The target was the ubiquinone/menaquinone biosynthesis methyltransferase UbiE from Haloarculaceae.

Target sequence: MDQRDIVRQGYDEIASTYAEKRDGNGRERTLVELLAAALPDGSRVLDAGCGAGTPAMEVLADQHDTIGLDISAEQLRTARDTVDSDGLVRGDLAALPFADDMFDAVVSYHAVIHVPKDEHATVFSEFERVLRPGGRLLAALGDDPWEGTNDDWLDTGTAMAWSFHGRERSADLLMEAGFRVESVEPVDDELGGTFAIFQAQPADSKTVSGHN

Starting minibinder sequence: MKTRELLGVKVYQDGDELIINKFYRETDDEISQGDLFFDIIKALLRIYKDSGLITVINMIEVKN

Predicted complex (target, then binder):
Amino acid sequence: MDQRDIVRQGYDEIASTYAEKRDGNGRERTLVELLAAALPDGSRVLDAGCGAGTPAMEVLADQHDTIGLDISAEQLRTARDTVDSDGLVRGDLAALPFADDMFDAVVSYHAVIHVPKDEHATVFSEFERVLRPGGRLLAALGDDPWEGTNDDWLDTGTAMAWSFHGRERSADLLMEAGFRVESVEPVDDELGGTFAIFQAQPADSKTVSGHN
Amino acid sequence: MKTRELLGVKVYQDGDELIINKFYRETDDEISQGDLFFDIIKALLRIYKDSGLITVINMIEVKN
């Protein structure tokens, strides 16, 4: 079974339990609040891997034009009930269904770590592609490398899979995709473990000799 | 650098999903159309917000 199928089916099966177990009041929320305050009102924001819409869509939707994207239809149904938003889309981080330069910011919490790690470069290229020059990325990525599954995640009997690099490799991949990494902060997750929250911007493009 | 020109949009229901197919071609123009693409998506999402459907967006390249 493809890791995407495991992740999609797992989040579909646990949607209500997952929403109940996420408090959404920690450092991750604070960083989204700081981002929201730093953006001009009415900025366009993508919540990539939005789950049930907390914390990112909940914080962002009053002040900014937000689209939430998730691979799980059941997470999106929960998000519709949880946040007052008209911007929910089912989709895949590795093939964002959006045009170039469409967003002022991308927030991605607890989603990239579920994409096969050999595809993370593609995901980061998609984030860079859809961001405007000067746009901002706020992403929760792996702190130490890990790949594995759990057949009984959150004591539900539901399978879940993860695949991620450590923070140094992820920083390299972000820079290869065209980002300048502004900060990296380790954050303890409510459900256990530690993640690295990255803030990054598309690097200024400079054309040497007029091409490439 | 190539950009994407929006050629058309087809919207239809397939089961419990709302399908938005965006047809585009790559062009040599360097002017991004991101604002147009965003505004169209948000308008469609707003029109169908109470439908109960799950929205899926596809980007479809039209080749010569």

All structures and changes in binding described here were computed, and none was measured.

The starting design served as the first template. In the first mutant, Gly34Tyr replaced a binder helix residue that only grazed the target, and Leu45Lys replaced one that rested on target Gly87 and Val89. Predicted affinity fell sharply. The binder shifted, leaving Tyr34 without a steady partner, while Lys45 made a salt bridge to target Asp84 and a hydrogen bond to the Ser85 backbone. Either added bulk or lost nonpolar packing could have been responsible.

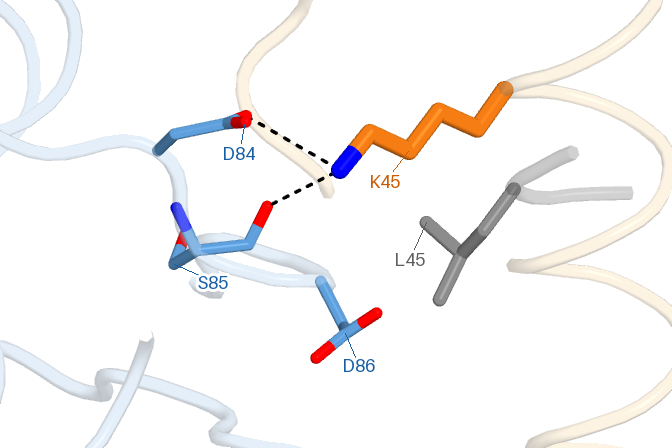
Leu45Lys near target Asp84, Ser85 and Asp86, with the old binder overlaid on the new pose (old side chain gray, new one orange, target residues blue). The close-ups each come from a single predicted structure, whose polar contacts are dashed; the text counts only contacts that most of the models share.

Phe38Val and Arg46Lys were tried together. Binder Phe38 had nestled among target Arg44, Asp65, Ile67, Met102 and Phe103, and binder Arg46 had paired with target Asp86. The result was a large fall in predicted affinity. In a shifted pose, Val38 touched only target Ala99, and Lys46 held no lasting contact. Valine was probably too small for the ring's site, though the two effects were not separated.

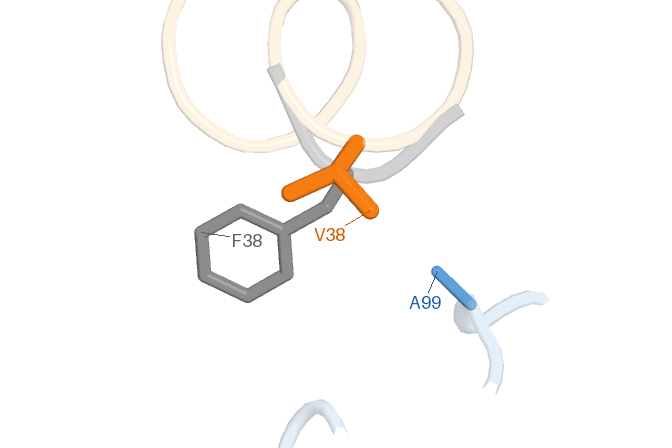
Phe38Val beside target Ala99, with the old binder overlaid on the new pose.

Arg4Gln removed a positive charge from the binder's first strand, where it had been close to the like charge of target Arg129. Predicted affinity fell steeply, and the mutant could not be placed reliably on the target. The contacts did not explain this, since easing repulsion would normally help.

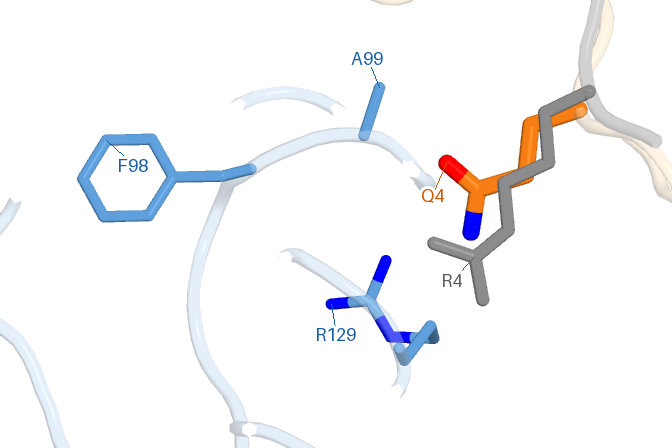
Arg4Gln with target Phe98, Ala99 and Arg129.

Glu17Gln and Asp35Asn neutralized two binder acids. The former had made a salt bridge from the second strand to target Arg90, and the latter from the helix to target Arg44 and Arg132. Predicted affinity fell far below the template's. No dependable pose emerged, suggesting that at least one of these charges mattered, as amides keep the shape of the acids but cannot form ion pairs.

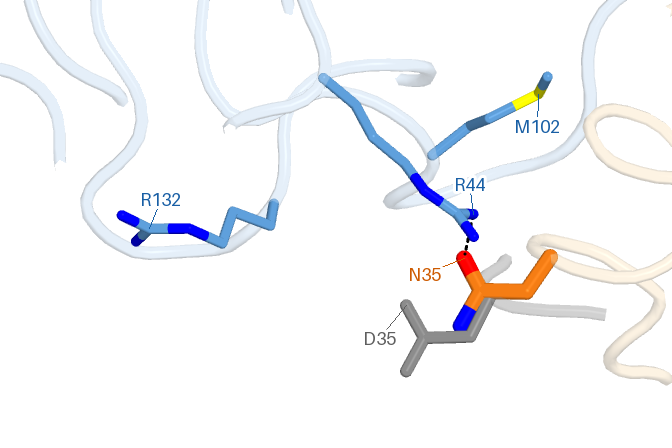
Asp35Asn with target Arg44, Met102 and Arg132.

The next mutant combined Asp16Asn, at a loop residue paired with target Arg77, and Ile57Asn, at a third-strand residue lying against target Val89 and Pro97. Predicted affinity fell heavily, and the binding mode became uncertain. The lost charge, a polar amide facing a nonpolar patch, or both may have been the cause.

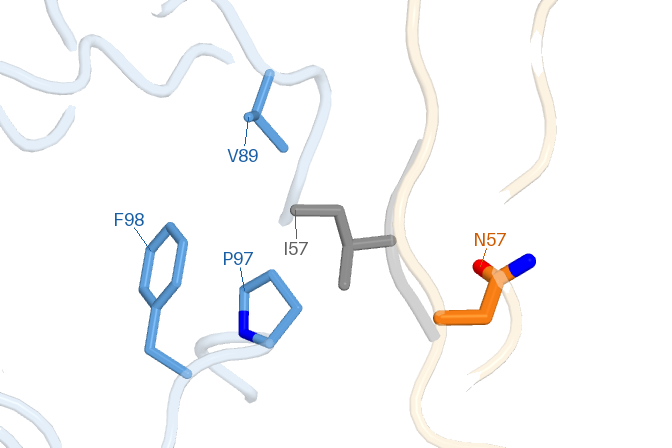
Ile57Asn near target Val89, Pro97 and Phe98, with the mutant overlaid on the template's pose.

Asp16Gln changed the same partner of target Arg77, this time alongside Leu53Val, at a loop position that brushed target Arg80. There was a steep fall in predicted affinity. Gln16 reached Arg77 with a hydrogen bond, and Val53 still only skimmed Arg80. Trading a salt bridge for a neutral interaction was a plausible cost, although a contribution from the valine could not be excluded.

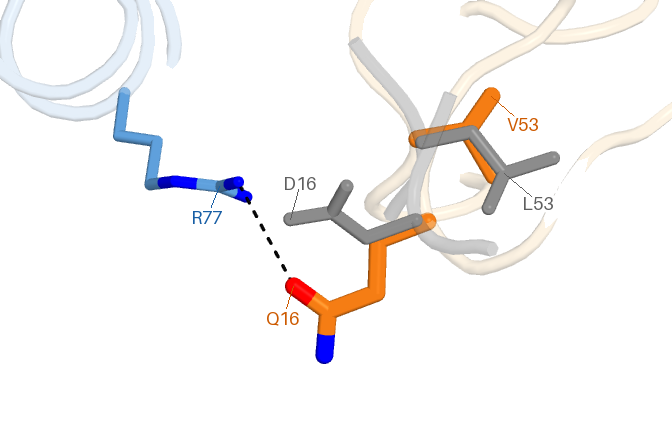
Asp16Gln and Leu53Val with target Arg77.

Thr55Tyr altered a third-strand residue whose backbone was hydrogen-bonded to that of target Arg90. Predicted affinity fell a long way, with no trustworthy pose to inspect. Beta-branched threonine suits a strand and may have supported that pairing, or the tyrosine ring may have lacked room.

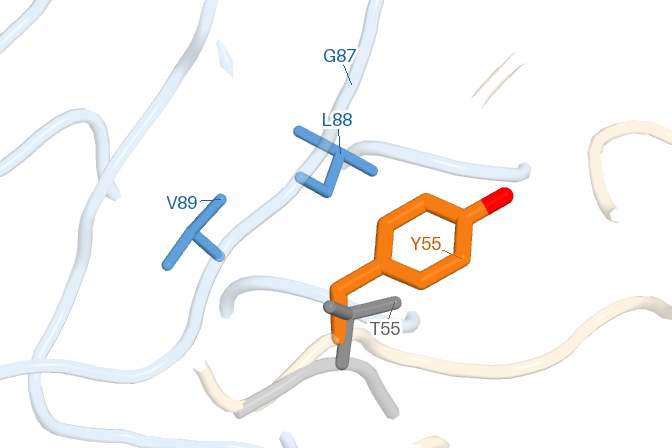
Thr55Tyr with target Gly87, Leu88 and Val89.

Lys42Gly removed a helix side chain that had hydrogen-bonded to the target's Thr66 backbone, leaned on Ile67 and paired with Asp86. This brought a large fall in predicted affinity and left the binder's position unresolved. Glycine could supply none of those side-chain contacts and probably also loosened the helix.

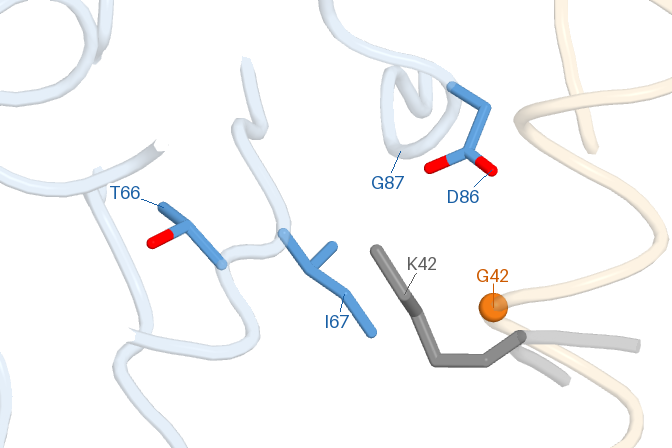
Lys42Gly near target Thr66, Ile67, Asp86 and Gly87, with the mutant overlaid on the template's pose.

Phe38Trp enlarged the binder ring seated among target Arg44, Asp65, Ile67, Met102 and Phe103. Predicted affinity fell. Tryptophan kept the same neighbors, but target Arg44 lost its packing with binder Asp35 and its salt bridge with binder Asp39. The larger ring seemed to fit at the expense of the surrounding contacts.

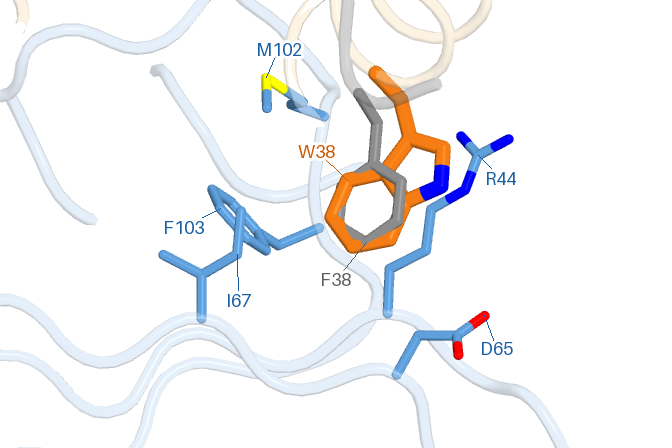
Phe38Trp among target Arg44, Asp65, Ile67, Met102 and Phe103.

Leu45Phe put an aromatic ring where leucine had met target Gly87 and Val89. Predicted affinity was essentially unchanged, and the template was kept. The ring lay along target Asp86, Gly87 and Leu88. Among other rearrangements, binder Lys42 gained a salt bridge to target Asp65 and lost its bond to Thr66, so gains and losses apparently balanced.

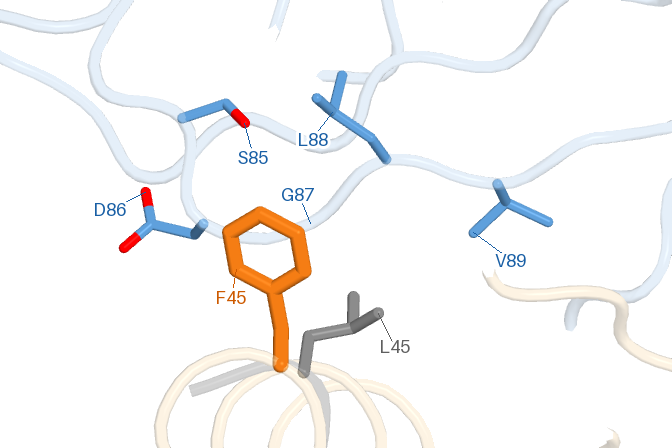
Leu45Phe along target Ser85 through Val89.

Phe38Gln offered a polar side chain to the site around target Ile67, Met102 and Phe103 that phenylalanine had filled. Predicted affinity fell sharply, and the model settled on no clear pose. Together with the tryptophan mutant, this suggested a preference for a nonpolar ring of phenylalanine's size.

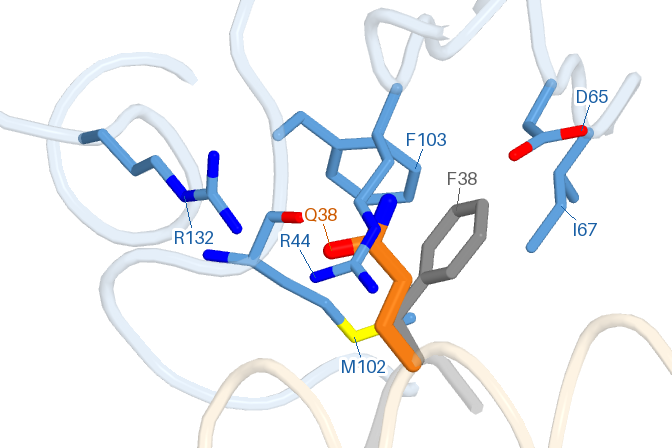
Phe38Gln among target Arg44, Asp65, Ile67, Met102, Phe103 and Arg132, with the mutant overlaid on the template's pose.

Ser32Asp added a negative charge to a binder loop in light contact with target Asp100 and Asp101. A large fall in predicted affinity followed. The complex was too uncertain to yield contacts, but repulsion from those acids was the likely reason.

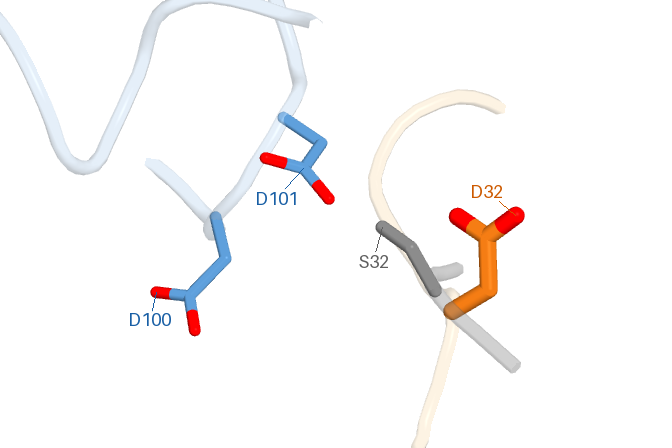
Ser32Asp beside target Asp100 and Asp101.

Ile41Phe enlarged a helix residue that pressed against target Phe98 and Met102. Predicted affinity fell steeply, and no convincing placement was found. There was probably too little space for a rigid ring between the helix and the target.

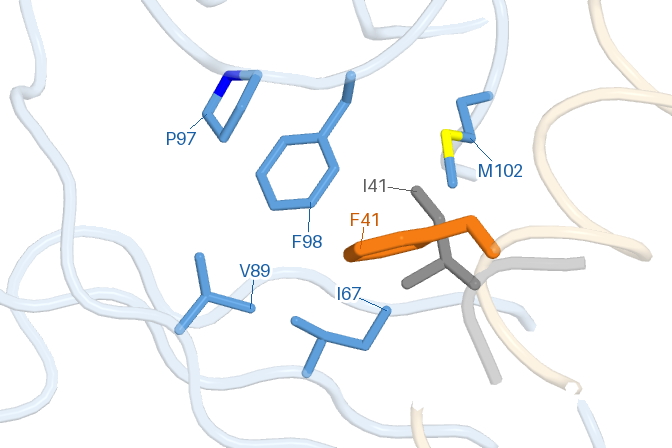
Ile41Phe with target Ile67, Val89, Pro97, Phe98 and Met102.

Ile41Thr made that same neighbor of target Phe98 and Met102 smaller and more polar. Predicted affinity rose sharply, and this mutant became the template. Thr41 made only glancing contact with target Ile67 and Met102, while binder Arg4 gained a salt bridge to target Asp100. Less bulk may have let the binder settle better, although the local contacts did not fully explain so large a gain.

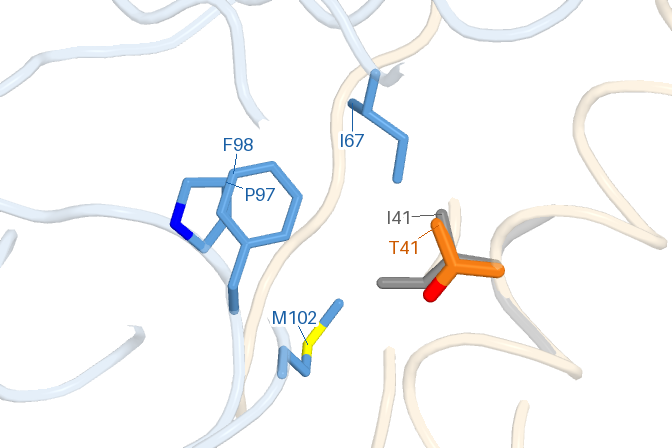
Ile41Thr with target Ile67, Pro97, Phe98 and Met102.

On the new template, Lys49Arg changed a loop residue that paired with target Asp84 and rested against Asp86. Predicted affinity fell heavily, and the pose became unreliable. Because the charge was preserved, the broader shape of arginine's guanidinium group was a possible cause.

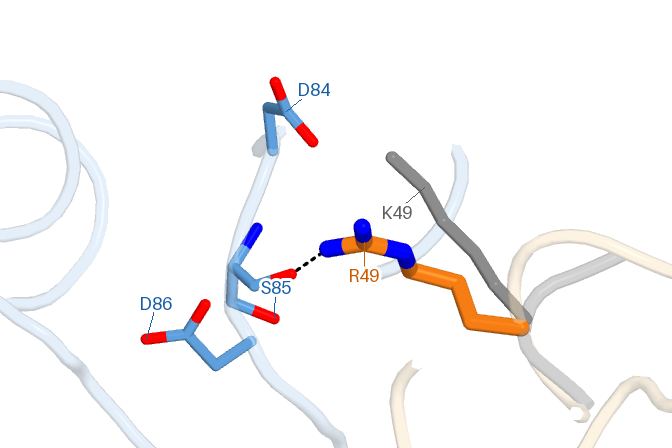
Lys49Arg with target Asp84, Ser85 and Asp86.

Arg4Gln was then combined with Ile47Lys. In this template binder Arg4 paired with target Asp100 while remaining near Arg129, and binder Ile47, on the helix, had no regular target partner. Predicted affinity rose, and both mutations joined Ile41Thr in the template. Gln4 lay against target Ala99 and Asp100 and hydrogen-bonded to the latter's backbone. Lys47 made no steady contact, and binder Lys49 lost its salt bridge to target Asp84. Glutamine may have held the target loop without repelling Arg129. However, Arg4Gln alone had sharply lowered predicted affinity in the starting design, so any benefit presumably depended on Thr41 or Lys47, and Lys47 itself could have supplied the gain.

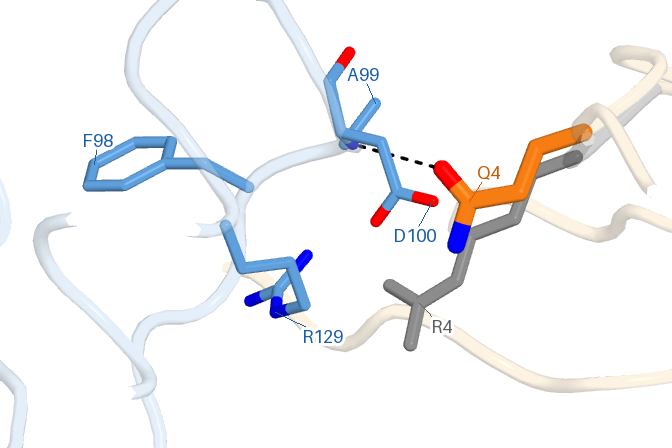
Arg4Gln with target Phe98, Ala99, Asp100 and Arg129.

Val56Trp and Ile57His changed adjacent residues of the binder's third strand, the first touching target Arg90 and the second target Val89 and Pro97. Predicted affinity fell. Trp56 reached further, adding target Ile71 and Gly91, and His57 kept its neighbors while forming a backbone hydrogen bond with Arg90. Despite these and other gains, binder Thr41 lost its packing against target Met102, as did binder Leu45 against target Ile67. The bulkier strand may have disturbed the seating of the helix.

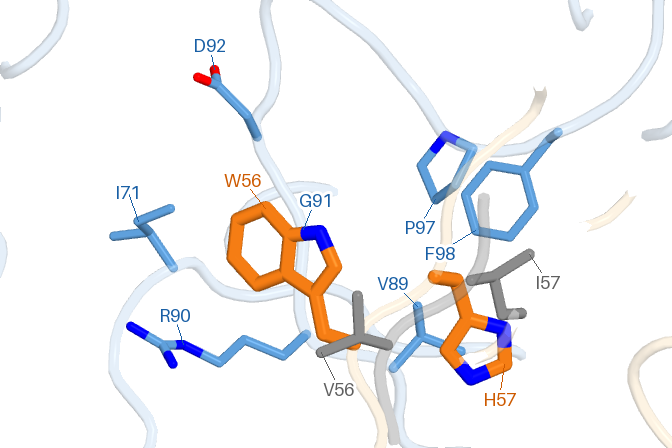
Val56Trp and Ile57His with target Ile71, Val89, Arg90, Gly91 and Pro97.

The best design overall carried Arg4Gln, Ile41Thr and Ile47Lys, with a confidently modelled interface and a predicted affinity far above that of the start.

Best sequence: MKTQELLGVKVYQDGDELIINKFYRETDDEISQGDLFFDITKALLRKYKDSGLITVINMIEVKN

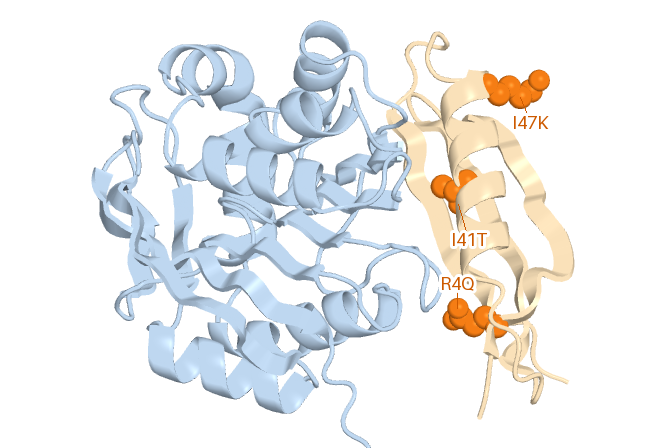
The whole final complex, with the target pale blue, the binder pale orange and the side chains that differ from the start as orange spheres.

The predictions favored a binder helix with carefully sized side chains: phenylalanine at 38 against target Ile67, Met102 and Phe103, a small threonine at 41, and nonpolar leucine or phenylalanine at 45. Complementary charges surrounded these in the best design, with binder Asp35 and Asp39 facing target Arg44, binder Glu17 facing target Arg90, and binder Lys42 and Arg46 facing target Asp86. On the binder's third strand, Thr55 paired its backbone with target Arg90, while Ile54, Val56, Ile57 and Met59 supplied nonpolar packing. Glutamine at 4 was favored only in the company of Thr41 and Lys47.

The predictions disfavored a polar or oversized residue at binder position 38, an aromatic ring at 41 or 55, an acid at 32, glycine at 42 and arginine at 49. On the weaker evidence of paired mutations, they also argued against neutralizing the acids at 16, 17 and 35 or placing polar side chains at 45 and 57.